A binder to this site on a YcfA family protein from Cyanophyceae faced a chemically mixed surface. Its strands placed aliphatic side chains, which favor burial, beside polar and positively charged ones, which are costly to strip of water. No binding was measured, and all structures and outcomes described here were computed.

Target sequence: MTKKEKLEKKAKERPQNLTFEEFETLLRQSGWILSRQKGSHRLWCSPNRQLLPIQPRKDGKAKLYQVQQFLNYQEEEKQCL

Starting binder, a nanobody: QVQLQESGGGLVMTGGSLRLSCAVSGRTSSVEAVAWFRQAPGKEREFVSGMLWNDGSTYSADSVKDRFTISRDKTKNTVYLQMNSLKPEDTAVYYCAAVALDYDSSRGGWQLYFYWGQGTQVTVSS

Residues are numbered sequentially along each chain, not by an antibody scheme. Mutations always refer to the binder, and each design was compared with the parent sequence, the best obtained up to that point.

## Design 1

Tyr59Phe removed the hydroxyl from a CDR2 residue that lay against target Leu34. It was predicted to be unfavorable for binding. No reliable complex emerged, suggesting that the hydroxyl mattered as well as the ring.

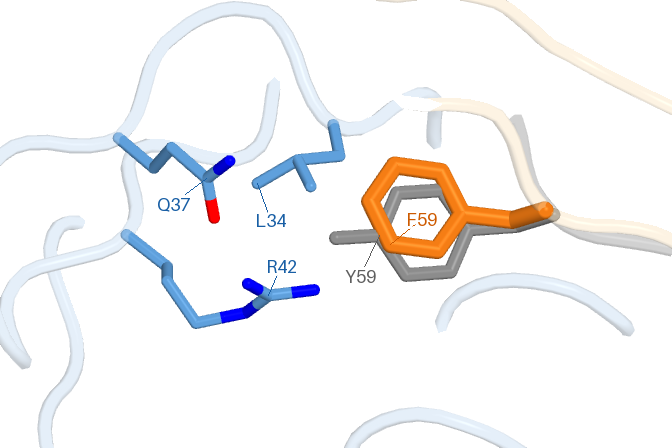
Tyr59Phe near target Leu34, Gln37 and Arg42, with the old side chain gray, the new one orange and target residues blue. Throughout, dashed lines are the polar contacts of just the one model drawn; the discussion ignores those that don't recur across predictions.

## Design 2

Leu112Pro altered a CDR3 contact with target Leu51. Its predicted effect on binding was neutral, and it was not retained. Proline preserved the contact, apparently supplying enough nonpolar surface, while binder Glu32 came against target Ser35.

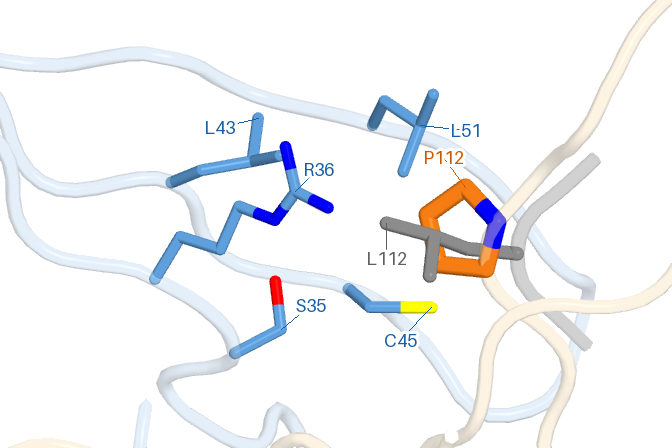
Leu112Pro with target Leu51, Leu43 and Cys45.

## Design 3

Phe114His replaced the CDR3 ring resting on target Ile33, Ser46 and Pro47. The predictions suggested that this variant might bind less tightly than the parent sequence. Its placement became uncertain, perhaps because the smaller, polar imidazole suited this largely nonpolar patch poorly.

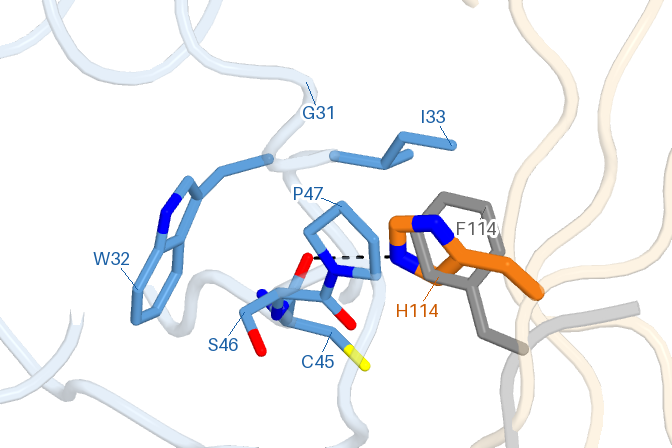
Phe114His with target Ile33, Ser46 and Pro47.

## Design 4

Val31Ile/Leu52Ile changed a CDR1 residue without a persistent contact and a CDR2 residue lying along the target strand from Leu34 to Gln37. The modelled complex was likely looser than the parent's. No dependable arrangement was found, and neither conservative mutation could be singled out as the cause.

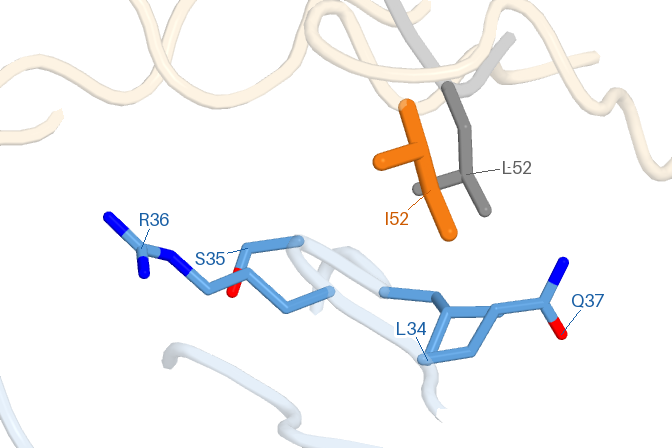
Leu52Ile beside target Leu34 to Gln37.

## Design 5

Phe114Leu put an aliphatic side chain in place of the ring on target Ile33, Ser46 and Pro47. The swap gave a much weaker predicted binder. Its position on the target was unresolved, implying that hydrophobicity could not substitute for the ring's size and flat shape.

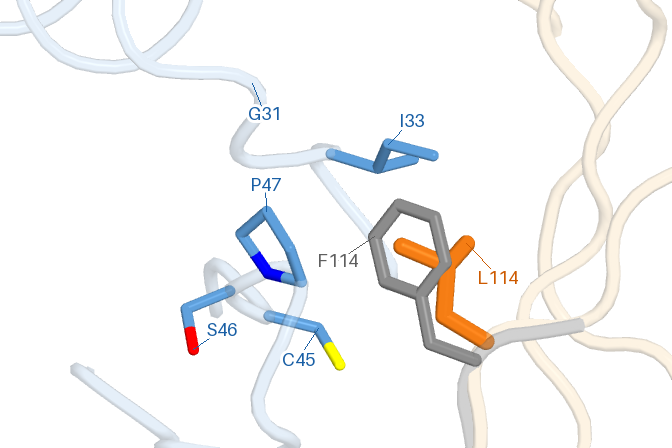
Phe114Leu with target Ile33, Ser46 and Pro47.

## Design 6

Glu32Asp/Leu52Ile shortened the CDR1 acid paired with target Arg36 and moved the branch point of the side chain covering target Leu34 to Gln37. The pair strengthened predicted binding and gave the new parent sequence. Both interactions survived, and binder Leu112 additionally reached target Cys45. Less flexible side chains may have held the same contacts at lower cost, although neither mutation was tested alone.

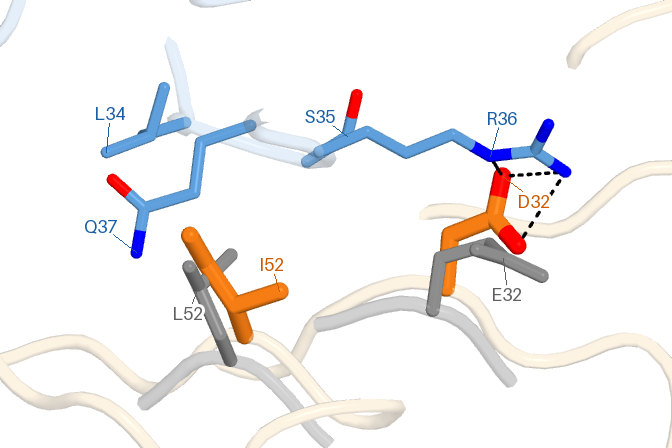
Glu32Asp/Leu52Ile along target Leu34, Ser35, Arg36 and Gln37.

## Design 7

Asp55Thr/Phe114Val altered a CDR2 hydrogen-bond partner of target Gln37 and the ring over target Ile33, Ser46 and Pro47. The combination was predicted to be highly unfavorable and yielded no credible complex. Losing the ring might have sufficed, as with leucine, leaving threonine's contribution unknown.

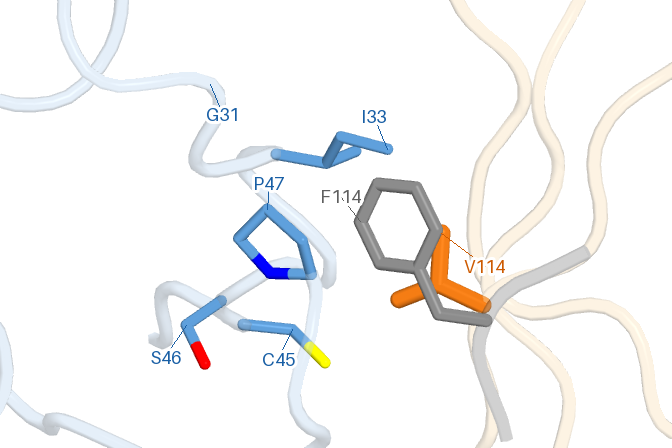
Phe114Val with target Ile33, Ser46 and Pro47.

## Design 8

Ile52Pro/Asp55Tyr changed both the CDR2 contact with target Leu34 to Gln37 and the hydrogen bond to target Gln37. The computed effect on binding was strongly negative, and the binder could not be placed reliably. Proline may have distorted the loop, or tyrosine may have crowded the interface.

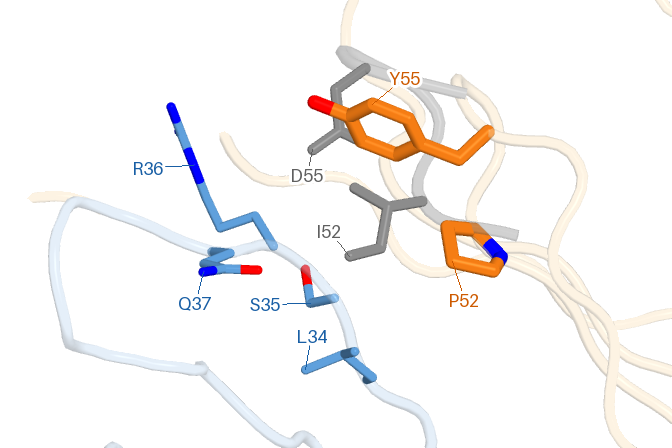
Ile52Pro/Asp55Tyr beside target Leu34 to Gln37.

## Design 9

Asp32Trp/Ala35Met enlarged two CDR1 residues, one forming the salt bridge with target Arg36 and the other touching target Ile33. In the model, this variant appeared to bind far less tightly than the parent sequence. No convincing complex formed, plausibly because of the lost charge, the added bulk or both.

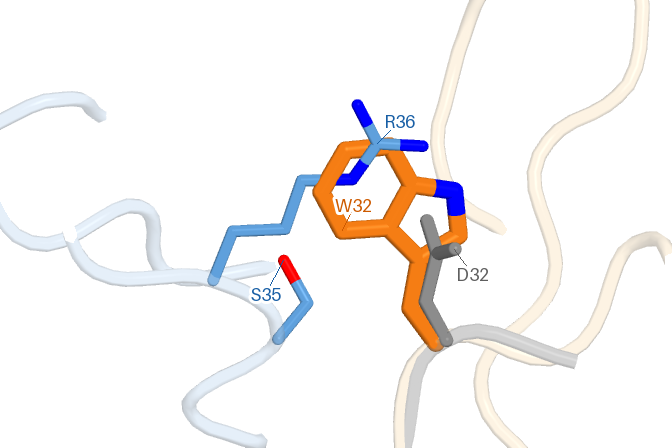
Asp32Trp near target Ser35 and Arg36, with the variant superimposed on the earlier design's pose.

## Design 10

Asn54Arg introduced a positive charge at a CDR2 position lacking any steady contact. The complex was predicted to be tighter than the parent's, and the mutation was carried forward. The new arginine lay close to target Arg36, where like charges would ordinarily repel, so the contacts did not explain the gain.

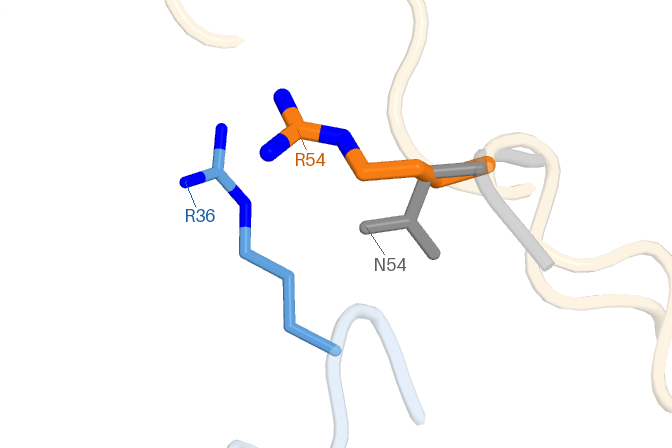
Asn54Arg near target Arg36.

## Design 11

Arg54Pro/Asp55Asn removed the charges from adjacent CDR2 residues, one near target Arg36 and the other hydrogen-bonded to target Gln37. The exchange produced a much weaker predicted binder with no well-defined position. Proline's backbone constraint or the loss of the carboxylate could have been responsible.

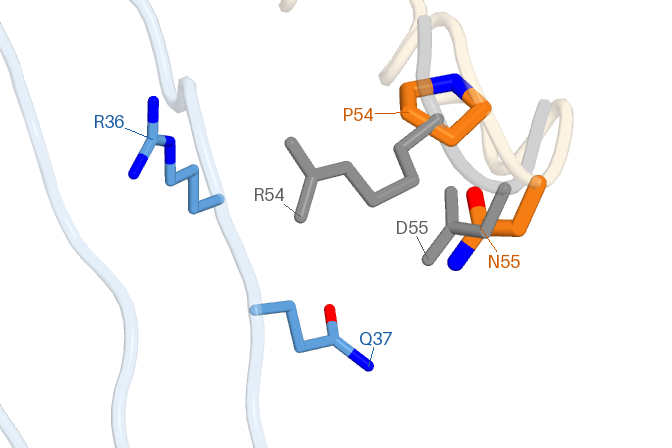
Arg54Pro/Asp55Asn with target Arg36 and Gln37.

## Design 12

Leu101Thr/Tyr113Arg changed CDR3 residues that only grazed target Arg36 and Arg49, respectively. Together they weakened predicted binding. Threonine kept its marginal contact, while the new arginine pressed against target Arg49. Repulsion there was a plausible cause, though threonine may have contributed.

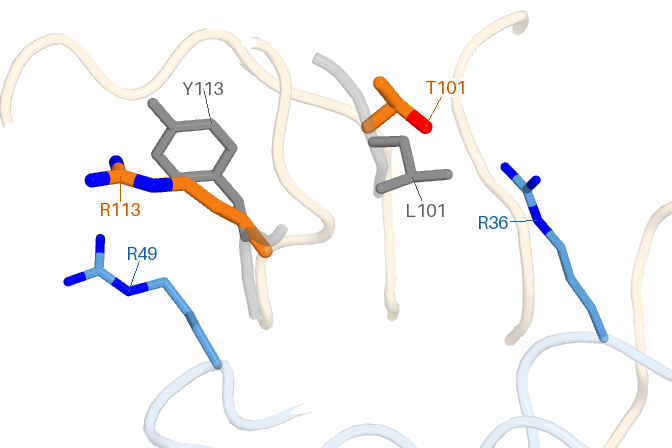
Leu101Thr/Tyr113Arg with target Arg36 and Arg49.

## Design 13

Tyr113Asp placed an acid where the tyrosine had brushed target Arg49. It was predicted to be favorable for binding and entered the parent sequence. Aspartate formed a salt bridge with that arginine, and binder Leu101 settled against target Arg36. Turning a glancing contact into a complementary charge pair probably accounted for the improvement.

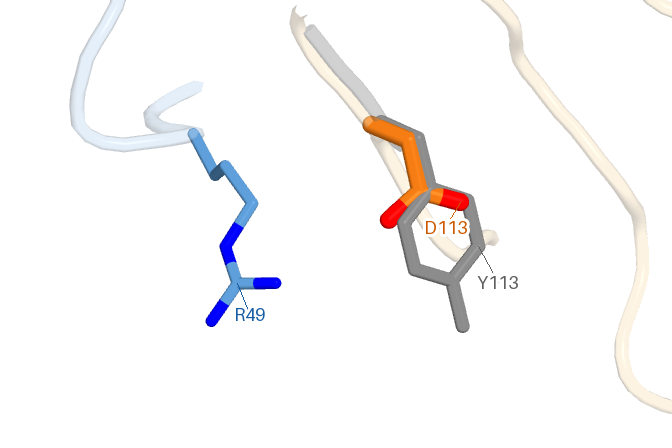
Tyr113Asp with target Arg49.

## Design 14

Asp55Ser/Phe114Met replaced the hydrogen-bond partner of target Gln37 and the ring on target Ile33, Ser46 and Pro47. The modelled effect on binding was strongly negative. Serine made no lasting contact, and binder Leu112 lost target Gln50. Methionine retained the ring's partners and added target Cys45, but a flexible chain may have covered them less effectively. The two mutations' contributions could not be separated.

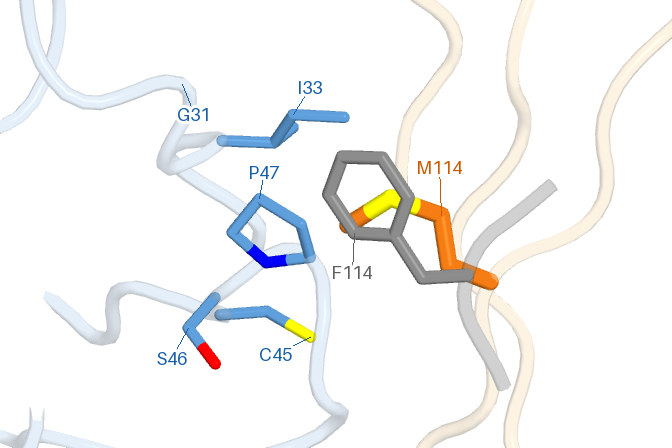
Asp55Ser/Phe114Met, showing position 114 with target Ile33, Cys45, Ser46 and Pro47.

## Design 15

Ala33Gly/Trp110Leu reduced a CDR1 residue resting on target Ser35 and a CDR3 residue skimming target Arg36. The variant was predicted to bind more tightly than the parent sequence, which it replaced. Glycine lightly touched target Ile33, Leu34 and Ser35, and leucine just reached target Leu51. Removing bulk may have eased the fit, but such faint contacts offered no firm explanation.

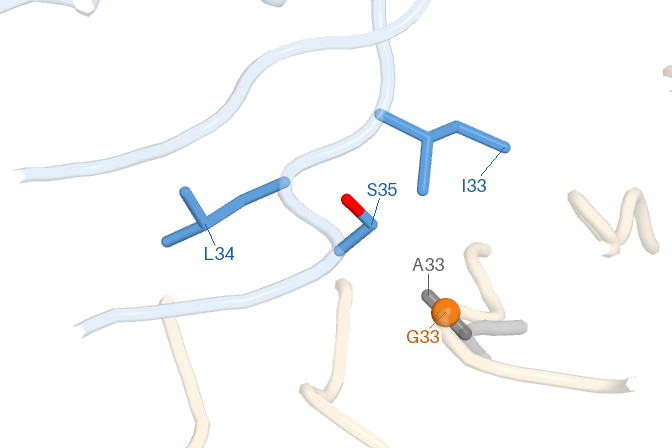
Ala33Gly beside target Ile33, Leu34 and Ser35.

## Design 16

Ala35Ser added a hydroxyl to the CDR1 residue against target Ile33. The computed complex was likely no different in strength from the parent's, and the mutation was not kept. Serine, presumably small enough to fit, maintained the contact. Binder Val99 gained target Ser35, while framework Phe37 lost target Ile33.

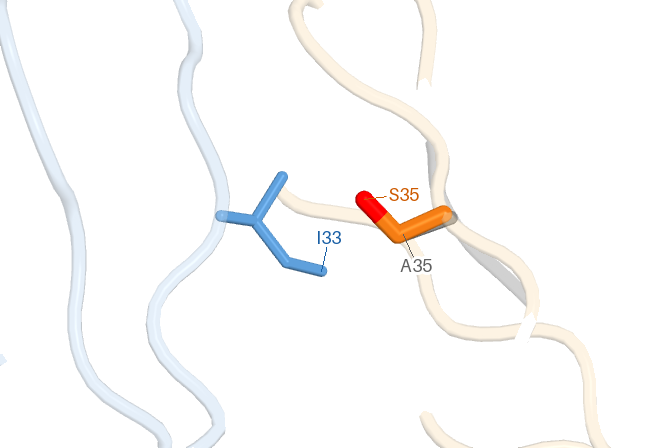
Ala35Ser with target Ile33.

## Design 17

Ile52Glu introduced a charge into the CDR2 contact along target Leu34 to Gln37. The result was a weaker predicted binder in a shifted orientation. Glutamate formed a salt bridge with target Arg28, and binder Ser29 and Asp32 gained hydrogen bonds to the target strand. However, the binder's framework Phe37 left target Ile33, and its Phe47 left target Arg28 and Gln29. The new polar interactions apparently did not repay the lost packing.

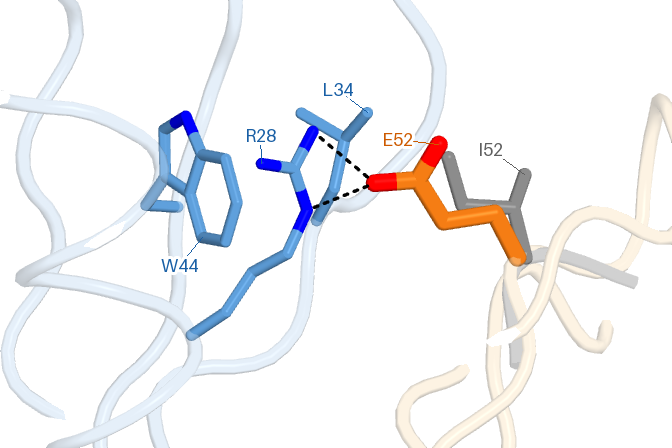
Ile52Glu with target Arg28, Leu34 and Trp44, with the old binder superimposed on the new pose.

## Design 18

Val99Lys replaced a compact CDR3 residue lying against target Ile33 and Cys45. It greatly weakened predicted binding and left no trustworthy complex. A long, charged side chain was probably difficult to accommodate against this nonpolar pair.

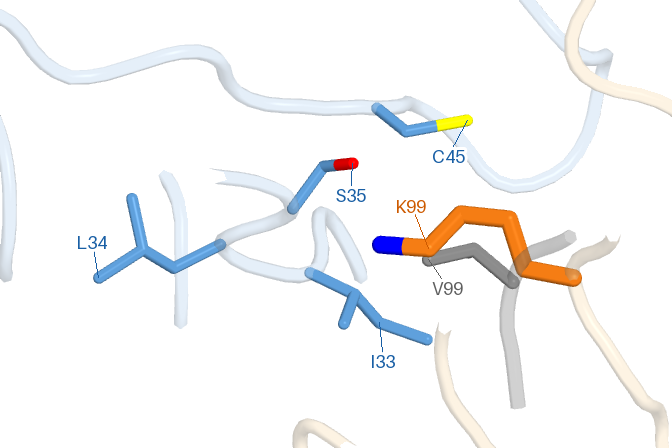
Val99Lys with target Ile33, Leu34, Ser35 and Cys45.

## Requirements of the site

The best sequence was design 15, carrying Glu32Asp/Ala33Gly/Leu52Ile/Asn54Arg/Trp110Leu/Tyr113Asp. Its interface was modelled with confidence, and its predicted binding was far better than that of the starting nanobody.

Final sequence: QVQLQESGGGLVMTGGSLRLSCAVSGRTSSVDGVAWFRQAPGKEREFVSGMIWRDGSTYSADSVKDRFTISRDKTKNTVYLQMNSLKPEDTAVYYCAAVALDYDSSRGGLQLDFYWGQGTQVTVSS

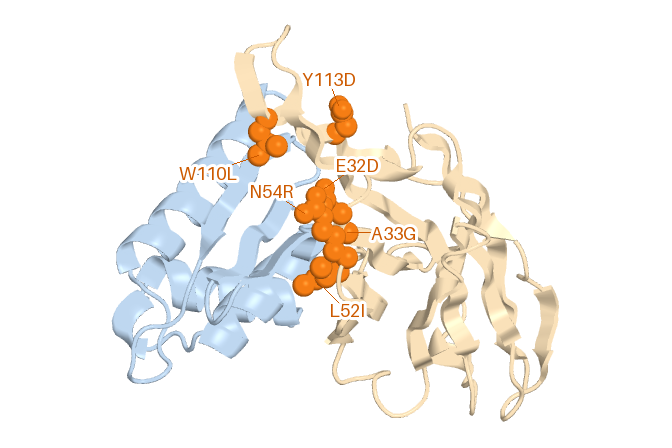
The final complex, with the target pale blue, the binder pale orange and side chains differing from the start shown as orange spheres.

The predictions favored nonpolar coverage of target Ile33 and its neighbors by the binder's Phe114 and Val99, supported by framework Phe37 and a small residue at position 35. Every design lacking Phe114 fared worse. Along the target strand, they favored a branched aliphatic residue at binder position 52 and tyrosine at 59, which in the final model hydrogen-bonded to the backbone of target Leu34. Binder position 112 accepted either leucine or proline.

Around this core, the predictions favored acids at binder positions 32 and 113, facing target Arg36 and Arg49. Binder Asp55, hydrogen-bonded to target Gln37, appeared worth preserving, although it was never mutated alone. Arg54 and the Gly33/Leu110 pair were also favored, for less evident reasons. The changes to avoid were charge at positions 52 and 99, loss of the Tyr59 hydroxyl or the Phe114 ring and, less certainly, added bulk at 32 and 35, proline at 52 or 54, and positive charge at 113.